The starting design is a 117-residue nanobody set against a DUF4251 domain-containing protein from Maribacter sp.

Target sequence: MLFKKTLLVYLLMGFVTIGNAQSKAERKKEKAEKALAAYNEFKSLVDSGSYIFKADWVTTAKGRSINIQSGNYHLKVEDGKAEGSLPYFGVSQSAGYGQAAGIAFNADTRDYKVKYNDKKRRATINMNIDAKDEKLQIIMNASAGGSSISVSSSRRNSIRYNGMITKL

Starting nanobody: QVQLQESGGGLVQPGGSLRLSCAASGSISSNYVAGWYRQAPGKQREPVAISYPDDPADYAEPVKGRFTISRDNAQNKVYLQMNSLKPEDTAVYYCWLYDLKAPKQSWGQGTQVTVSS

In silico complex, binder last:
Amino acid sequence: MLFKKTLLVYLLMGFVTIGNAQSKAERKKEKAEKALAAYNEFKSLVDSGSYIFKADWVTTAKGRSINIQSGNYHLKVEDGKAEGSLPYFGVSQSAGYGQAAGIAFNADTRDYKVKYNDKKRRATINMNIDAKDEKLQIIMNASAGGSSISVSSSRRNSIRYNGMITKL
Amino acid sequence: QVQLQESGGGLVQPGGSLRLSCAASGSISSNYVAGWYRQAPGKQREPVAISYPDDPADYAEPVKGRFTISRDNAQNKVYLQMNSLKPEDTAVYYCWLYDLKAPKQSWGQGTQVTVSS
């Protein structure tokens, strides 16, 4: 009688302990599966060549960060074209004759390239844009959880934006 | 729409001082970047001083230590104190504002500053 009751208690304690370990392992596995699914959706979005980067923050060449979430600042990529509306802030050096306070373009991309890092679940996207008064090189470091773009200009200092890539 | 009106330009001798004012009116948020640009004859418009909401101002190298931008957010005014003026500072000075919420830049009509003996 005592042996049967003791065995039942040990089985219940063992089951609870195993259940707790499985529940922790199940949560970790579920999180990993969600991250992989999000990355696969992100890759599918980038591979479609049809997406929009929505900028939340700008960081100037001097390292000043400004919240720009309330604006409709973006970089849209669609069918080999890029349309951008991004703010630019800074006092130019002698070579910076960019008088407008923003970066705006709607043009075909040149040298558009995507490089995936599946281990880190990130993409590097490069493109060149011939805008009206300047040549732009755009380097995007993107993921499902967040993205940044660096914009280099023939006319003004480089600037960086942080935000998210989403479908159109 | 934001309307910008500059005042305080004029003729001044080398070494003198002027204070430019820019009054902003219309639909403007409290979250904006403001600045002064200038355009000398035969040259392109260039930024002179930029005032950020939360950070120290930026100044172009030729005016560092001589010019000071300031702002009165309660009255939506922006100022440029110009000291130790030089003939090279002769230009039309434009107030500029970027409403971060709108989002939109606005320009004033400009005010002439002439530094001549």

Numbering runs sequentially along each chain, not by an antibody scheme. All structures and outcomes here are computed, and none is measured.

The binder's three variable loops, or CDRs, converge on the target's Phe89, which meets Val33 from CDR1, Tyr52 from CDR2, and Trp96, Tyr98 and Leu100 from CDR3. On one side, CDR2 lies against the target's positively charged Lys62 and Arg64. On the other, CDR3 reaches the target's Ser70, Gly71 and Tyr73.

## Round 1: N31S and Y52E

The binder's Asn31 grazes the target's Asn67, while its Tyr52 rests against the target's Arg64, Ile66 and Phe89. The predicted binding outlook for N31S with Y52E is negative, and no reliable pose emerges. Glutamate probably covers this partly greasy patch less well than a ring, though either replacement could be responsible.

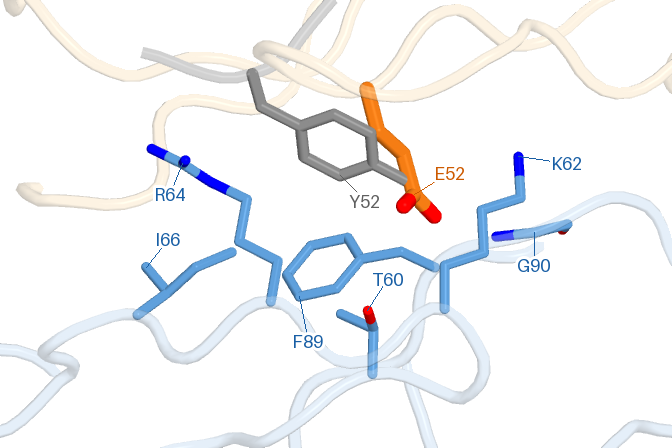
Y52E near the target's Arg64, Ile66 and Phe89, with the old side chain gray, the new one orange and target residues blue. Each close-up shows one of several predicted models, with close polar atoms joined by dashes; the text follows the consensus of the predictions, so the two can differ.

## Round 2: I50A

Ile50, in CDR2, lightly touches the target's Gly90 and Val91. With I50A, predicted binding goes down, and the binder's placement becomes uncertain. Even a marginal contact may fill space that alanine leaves empty.

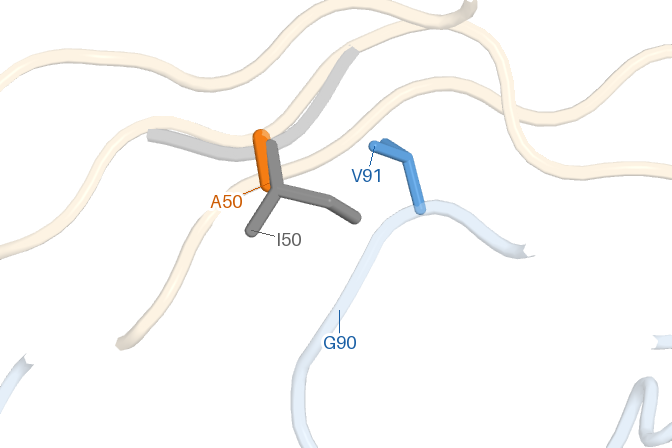
I50A, overlaid on the earlier pose, beside the target's Gly90 and Val91.

## Round 3: D58P

Asp58, in CDR2, lies against the target's Lys62 and Val91 and forms salt bridges with its Lys62 and Arg64. Once D58P is introduced, the nanobody is predicted to be a much weaker binder, with no dependable pose. Proline removes the negative charge and restricts the backbone, and either could hurt.

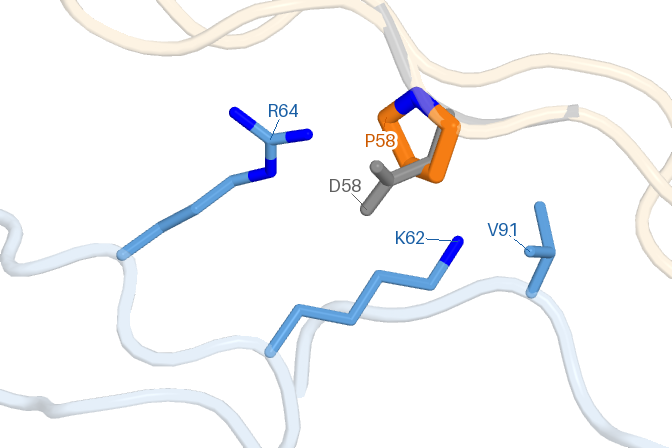
D58P, overlaid on the earlier pose, with the target's Lys62, Arg64 and Val91.

## Round 4: L100R

The binder's Leu100 nestles against the target's Ile66 and Phe89, and its backbone hydrogen-bonds to the target's Ser70. The L100R replacement sharply reduces predicted affinity and leaves the pose unresolved. A charged group is probably costly against these hydrophobic side chains.

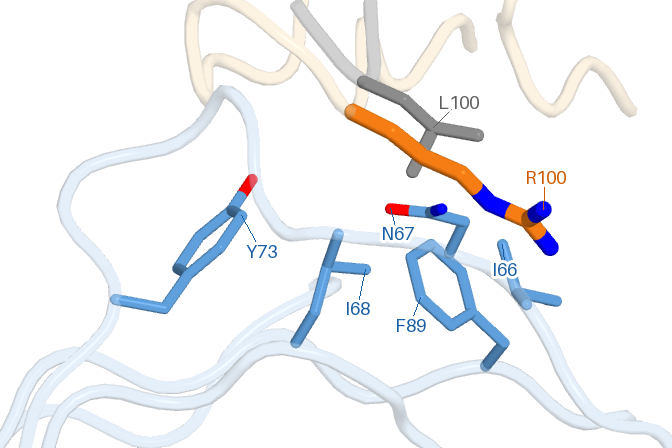
L100R, overlaid on the earlier pose, near the target's Ile66, Ile68 and Phe89.

## Round 5: D58F

An aromatic ring replaces the binder's Asp58, the partner of the target's Lys62, Arg64 and Val91. Following D58F, the modelled complex shows severely impaired binding and no convincing arrangement. Phenylalanine could in principle cover a valine, but it cannot form salt bridges.

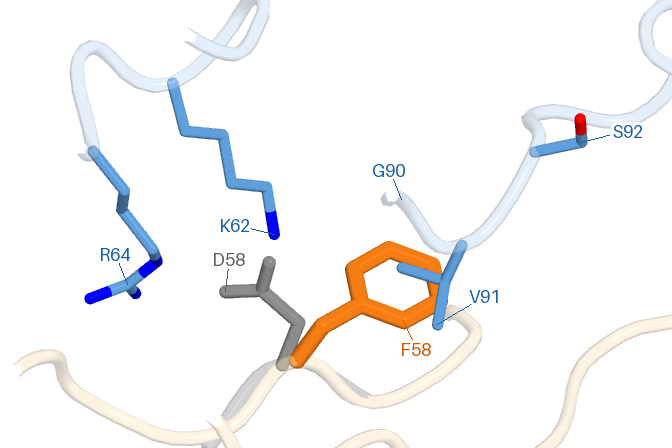
D58F, overlaid on the earlier pose, among the target's Lys62, Arg64 and Val91.

## Round 6: D58L

Leucine, closer in shape to aspartate, takes the same binder position facing the target's Lys62, Arg64 and Val91. Predicted binding after D58L is far weaker, again without a trustworthy pose. All three replacements remove the carboxylate, which suggests that it matters more than added hydrophobic surface.

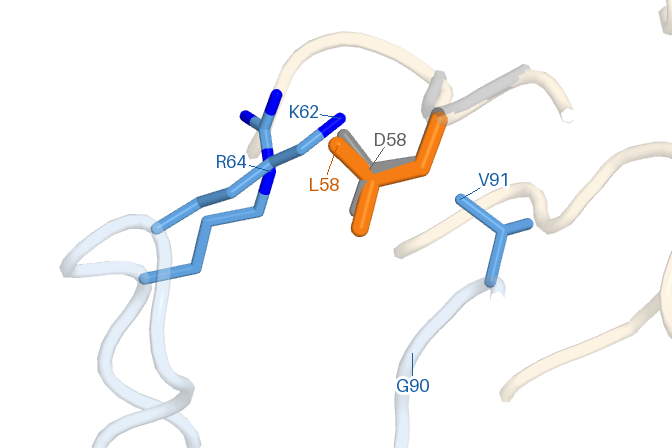
D58L, overlaid on the earlier pose, facing the target's Lys62, Arg64 and Val91.

## Round 7: P103A

Pro103, in CDR3, sits against the target's Gly71 and Tyr73. The predicted outlook for P103A is strongly positive, and it becomes the running best.

Ala103 keeps the Tyr73 contact. The binder's Leu100 backbone now hydrogen-bonds to that tyrosine, although its Tyr98 stops packing there, and its Asp58 gains packing against the target's Arg64. Removing proline's ring may let CDR3 settle more comfortably.

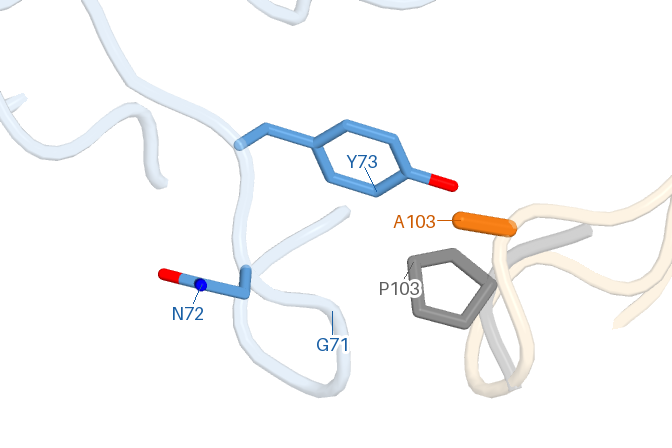
P103A beside the target's Gly71, Asn72 and Tyr73.

## Round 8: Y52D and Y59F

In the running best, Tyr52 covers the target's Thr60, Arg64, Ile66 and Phe89, and the backbone of Tyr59 hydrogen-bonds to the target's Lys62. With Y52D and Y59F, predicted binding drops steeply and no clear pose remains. Losing the ring at binder position 52 is the likelier cause, echoing round 1, but neither round isolates it.

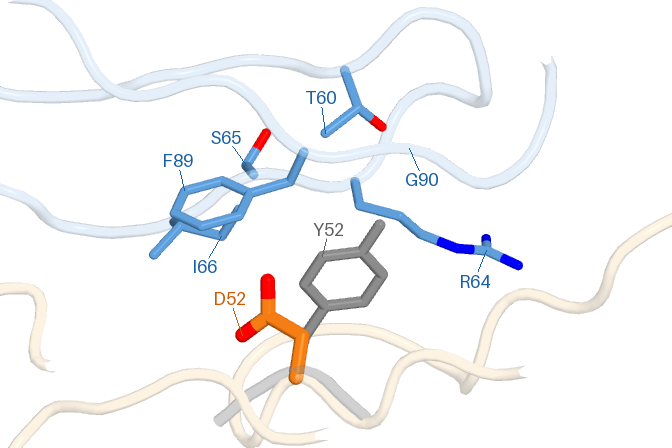
Y52D, overlaid on the earlier pose, near the target's Thr60, Arg64, Ile66 and Phe89.

## Round 9: N31R

The binder's Asn31 now hydrogen-bonds to the backbone of the target's Asn67. Once N31R is introduced, the nanobody is predicted to bind more tightly, and this replacement joins P103A in the running best.

Arg31 makes no persistent target contact, while the binder's Tyr98 picks up the target's Pro87. The contacts do not clearly explain the gain, which may be indirect.

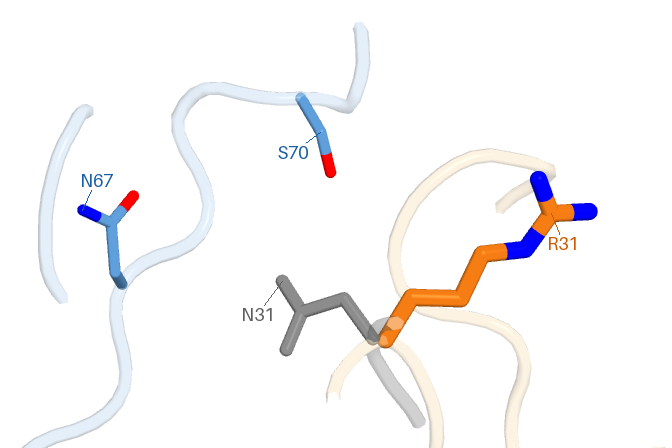
N31R near the target's Asn67 and Ser70.

## Round 10: D99L and A103K

In CDR3, Asp99 brushes the target's Tyr73 and Ala103 rests on it. Together, D99L and A103K greatly reduce predicted affinity, and the model finds no secure placement. Lysine may crowd the tyrosine, or the loop may need its aspartate; the pair cannot separate these explanations.

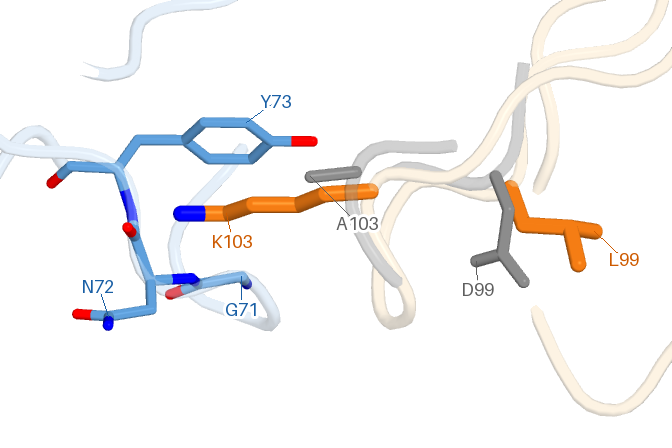
D99L and A103K, overlaid on the earlier pose, with the target's Gly71, Asn72 and Tyr73.

## Round 11: Y98L

The binder's Tyr98 hydrogen-bonds to the target's Tyr73 and lies against its Pro87 and Phe89. Following Y98L, the complex shows essentially unchanged predicted binding, so the running best stands.

Leu98 retains only Phe89. The binder's Arg31 and Leu100 gain hydrogen bonds to the target backbone at Asn67 and Gly71, respectively, while CDR2 loses contacts with the target's Arg64 and Ser65. These shifts may cancel, with hydrophobic cover of Phe89 being enough here.

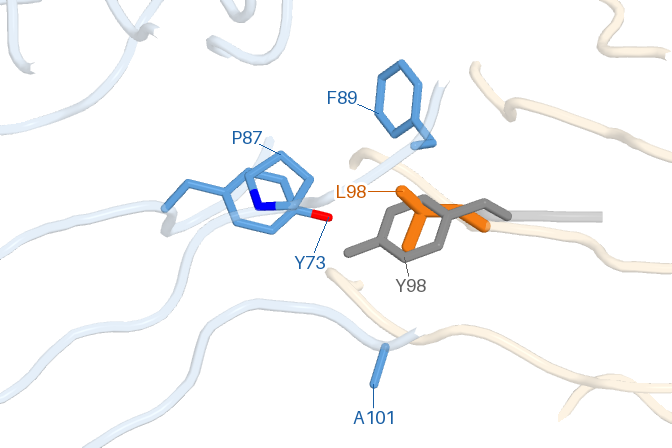
Y98L among the target's Tyr73, Pro87, Phe89 and Ala101.

## Round 12: D99R

This replacement reverses the charge of the binder's Asp99, which only skims the target's Tyr73. Predicted binding after D99R is much weaker.

Arg99 skims the same residue, and the binder's Arg31 gains a hydrogen bond to the target's Asn67 backbone, so the contacts do not explain the loss. Aspartate may help shape CDR3, which would also fit round 10.

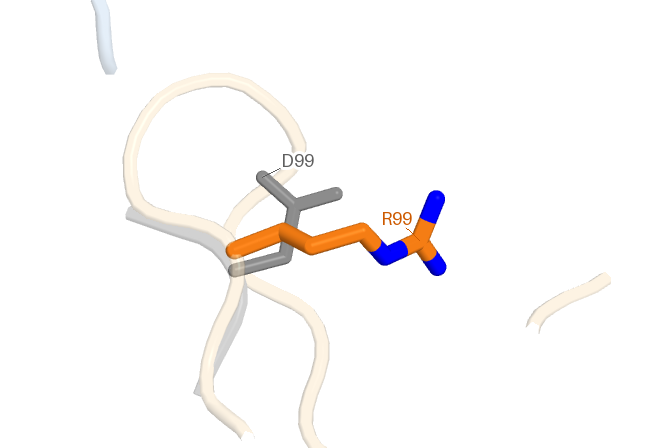
D99R, with no target residue close enough to be drawn.

## Round 13: A57G and Y59L

The binder's Ala57 and Tyr59 make backbone hydrogen bonds to the target's Arg64 and Lys62, respectively. The predicted outlook for A57G with Y59L is negative.

Both bonds survive, and the binder's Ala60 gains contact with the target's Val91. However, the binder's Asp55, Pro56 and Asp58 each lose an interaction with the target's Arg64 or Ser65. Glycine's flexibility or the missing ring could loosen CDR2.

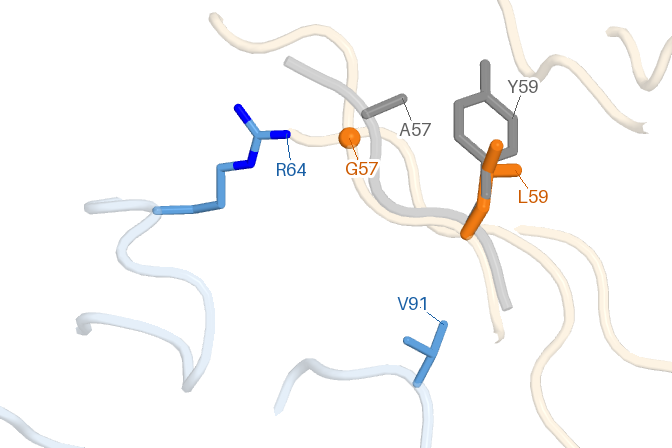
A57G and Y59L with the target's Arg64 and Val91.

## Round 14: Y59K

Here the binder's Tyr59, whose backbone bonds to the target's Lys62, is replaced alone. With Y59K, predicted binding falls sharply and the pose is no longer well defined. Lysine could make the same backbone bond, so the tyrosine side chain may support the loop, as round 13 also allows. Extra positive charge near the target's Lys62 may add to the cost.

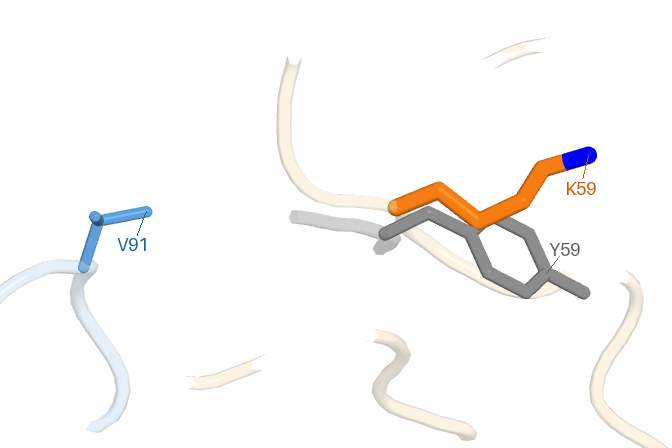
Y59K with the target's Val91.

## Round 15: D55S and L100I

The binder's Asp55 touches the target's Arg64 and hydrogen-bonds to its Ser65 backbone. The binder's Leu100 meets the target's Ile66 and Phe89, with a backbone bond to its Tyr73. Once D55S and L100I are introduced, the nanobody is a tighter binder by prediction, and both enter the running best.

Ser55 keeps the Arg64 contact but not the hydrogen bond. Ile100 keeps the Tyr73 bond and shifts its packing to the target's Ile68. Isoleucine may fit this hydrophobic area better, but neither replacement can be credited alone.

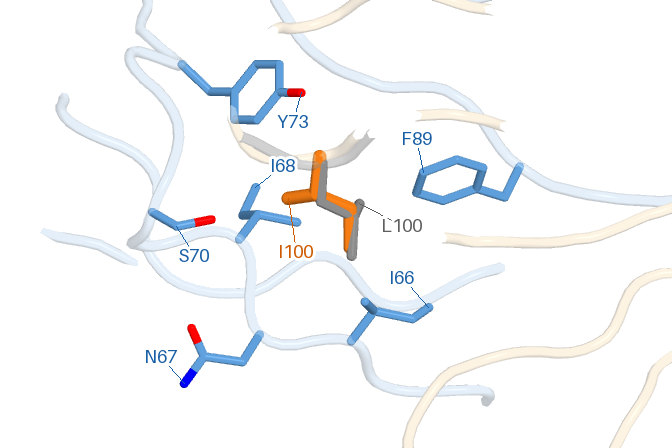
L100I near the target's Ile66, Ile68, Tyr73 and Phe89.

## Round 16: V33Q and D58E

The binder's Val33 leans on the target's Phe89, and its Asp58 contacts the target's Lys62 and Val91 while forming a salt bridge with Arg64. The V33Q and D58E pair greatly lowers predicted affinity, leaving no credible pose. Charge is conserved, so glutamate may be too long, or polar glutamine may suit Phe89 poorly.

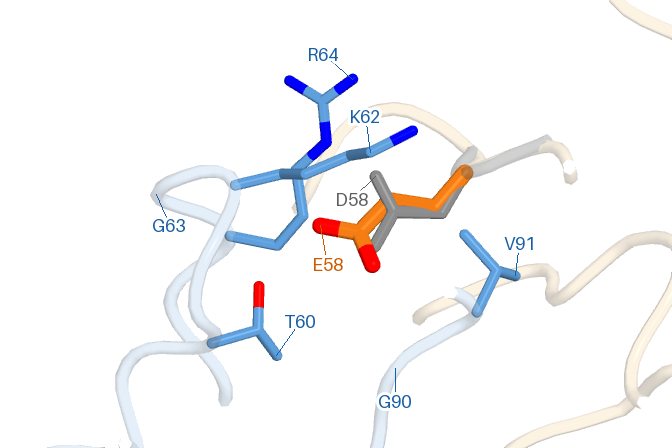
D58E, overlaid on the earlier pose, near the target's Lys62, Arg64 and Val91.

## Round 17: A103V

The binder's Ala103 rests on the target's Tyr73. Following A103V, the modelled complex shows impaired binding.

Val103 still touches Tyr73, but the framework residue Gln44 loses contact with the target's Gly96. The extra bulk may tilt the binder, consistent with alanine also outperforming proline here.

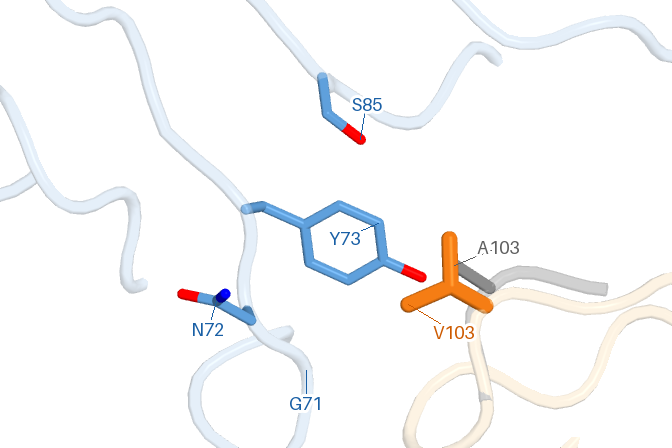
A103V beside the target's Gly71, Asn72 and Tyr73.

## Round 18: A57D

The binder's Ala57 bonds to the target's Arg64 through its backbone. Predicted binding after A57D is about the same, and the replacement is not kept.

Asp57 preserves that bond and adds no salt bridge, probably because its side chain points away from the target.

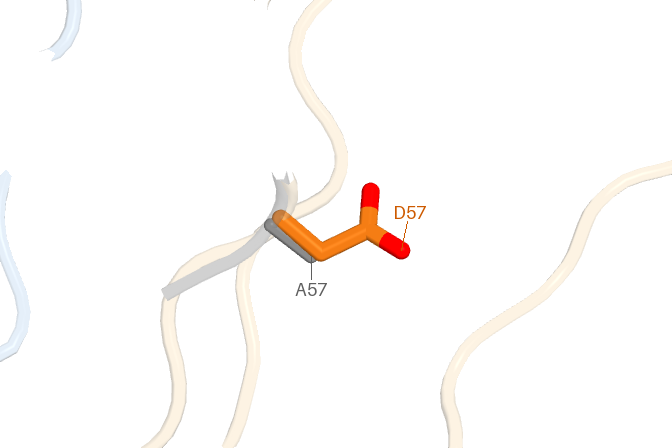
A57D, with no target residue near enough to be shown.

## The final design

The best design overall comes from round 15 and carries N31R, D55S, L100I and P103A. Its interface is confidently modelled, and its predicted binding is far better than that of the start.

Final nanobody: QVQLQESGGGLVQPGGSLRLSCAASGSISSRYVAGWYRQAPGKQREPVAISYPDSPADYAEPVKGRFTISRDNAQNKVYLQMNSLKPEDTAVYYCWLYDIKAAKQSWGQGTQVTVSS

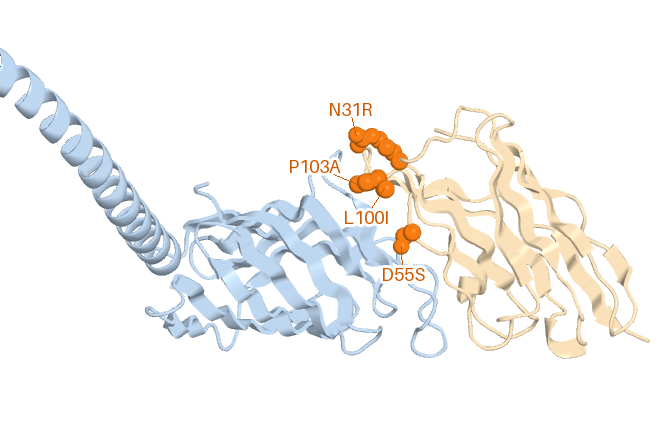
The whole final complex, with the target pale blue, the binder pale orange and side chains that differ from the start as orange spheres.

The predictions favor hydrophobic cover for the target's Phe89, supplied by the binder's Val33, Tyr52, Trp96 and Tyr98, with leucine tolerated at 98. Nearby, they favor keeping the binder's Ile50 against the target's Gly90 and Val91, and an aliphatic side chain at binder position 100. Along the target's Lys62 and Arg64, they favor aspartate at binder position 58 and the backbone hydrogen bonds of CDR2, with Tyr59 retained. Against the target's Tyr73, they favor a small alanine at binder position 103. The binder's Arg31 and Asp99 are also preferred, though their contacts do not show why.

The changes to avoid in the binder, on these predictions, are uncharged replacements at 58, positive charge at 59, 99 or 100, and extra bulk at 103. Acids at 52 and glutamine at 33 also look unpromising, though they appear only alongside other replacements.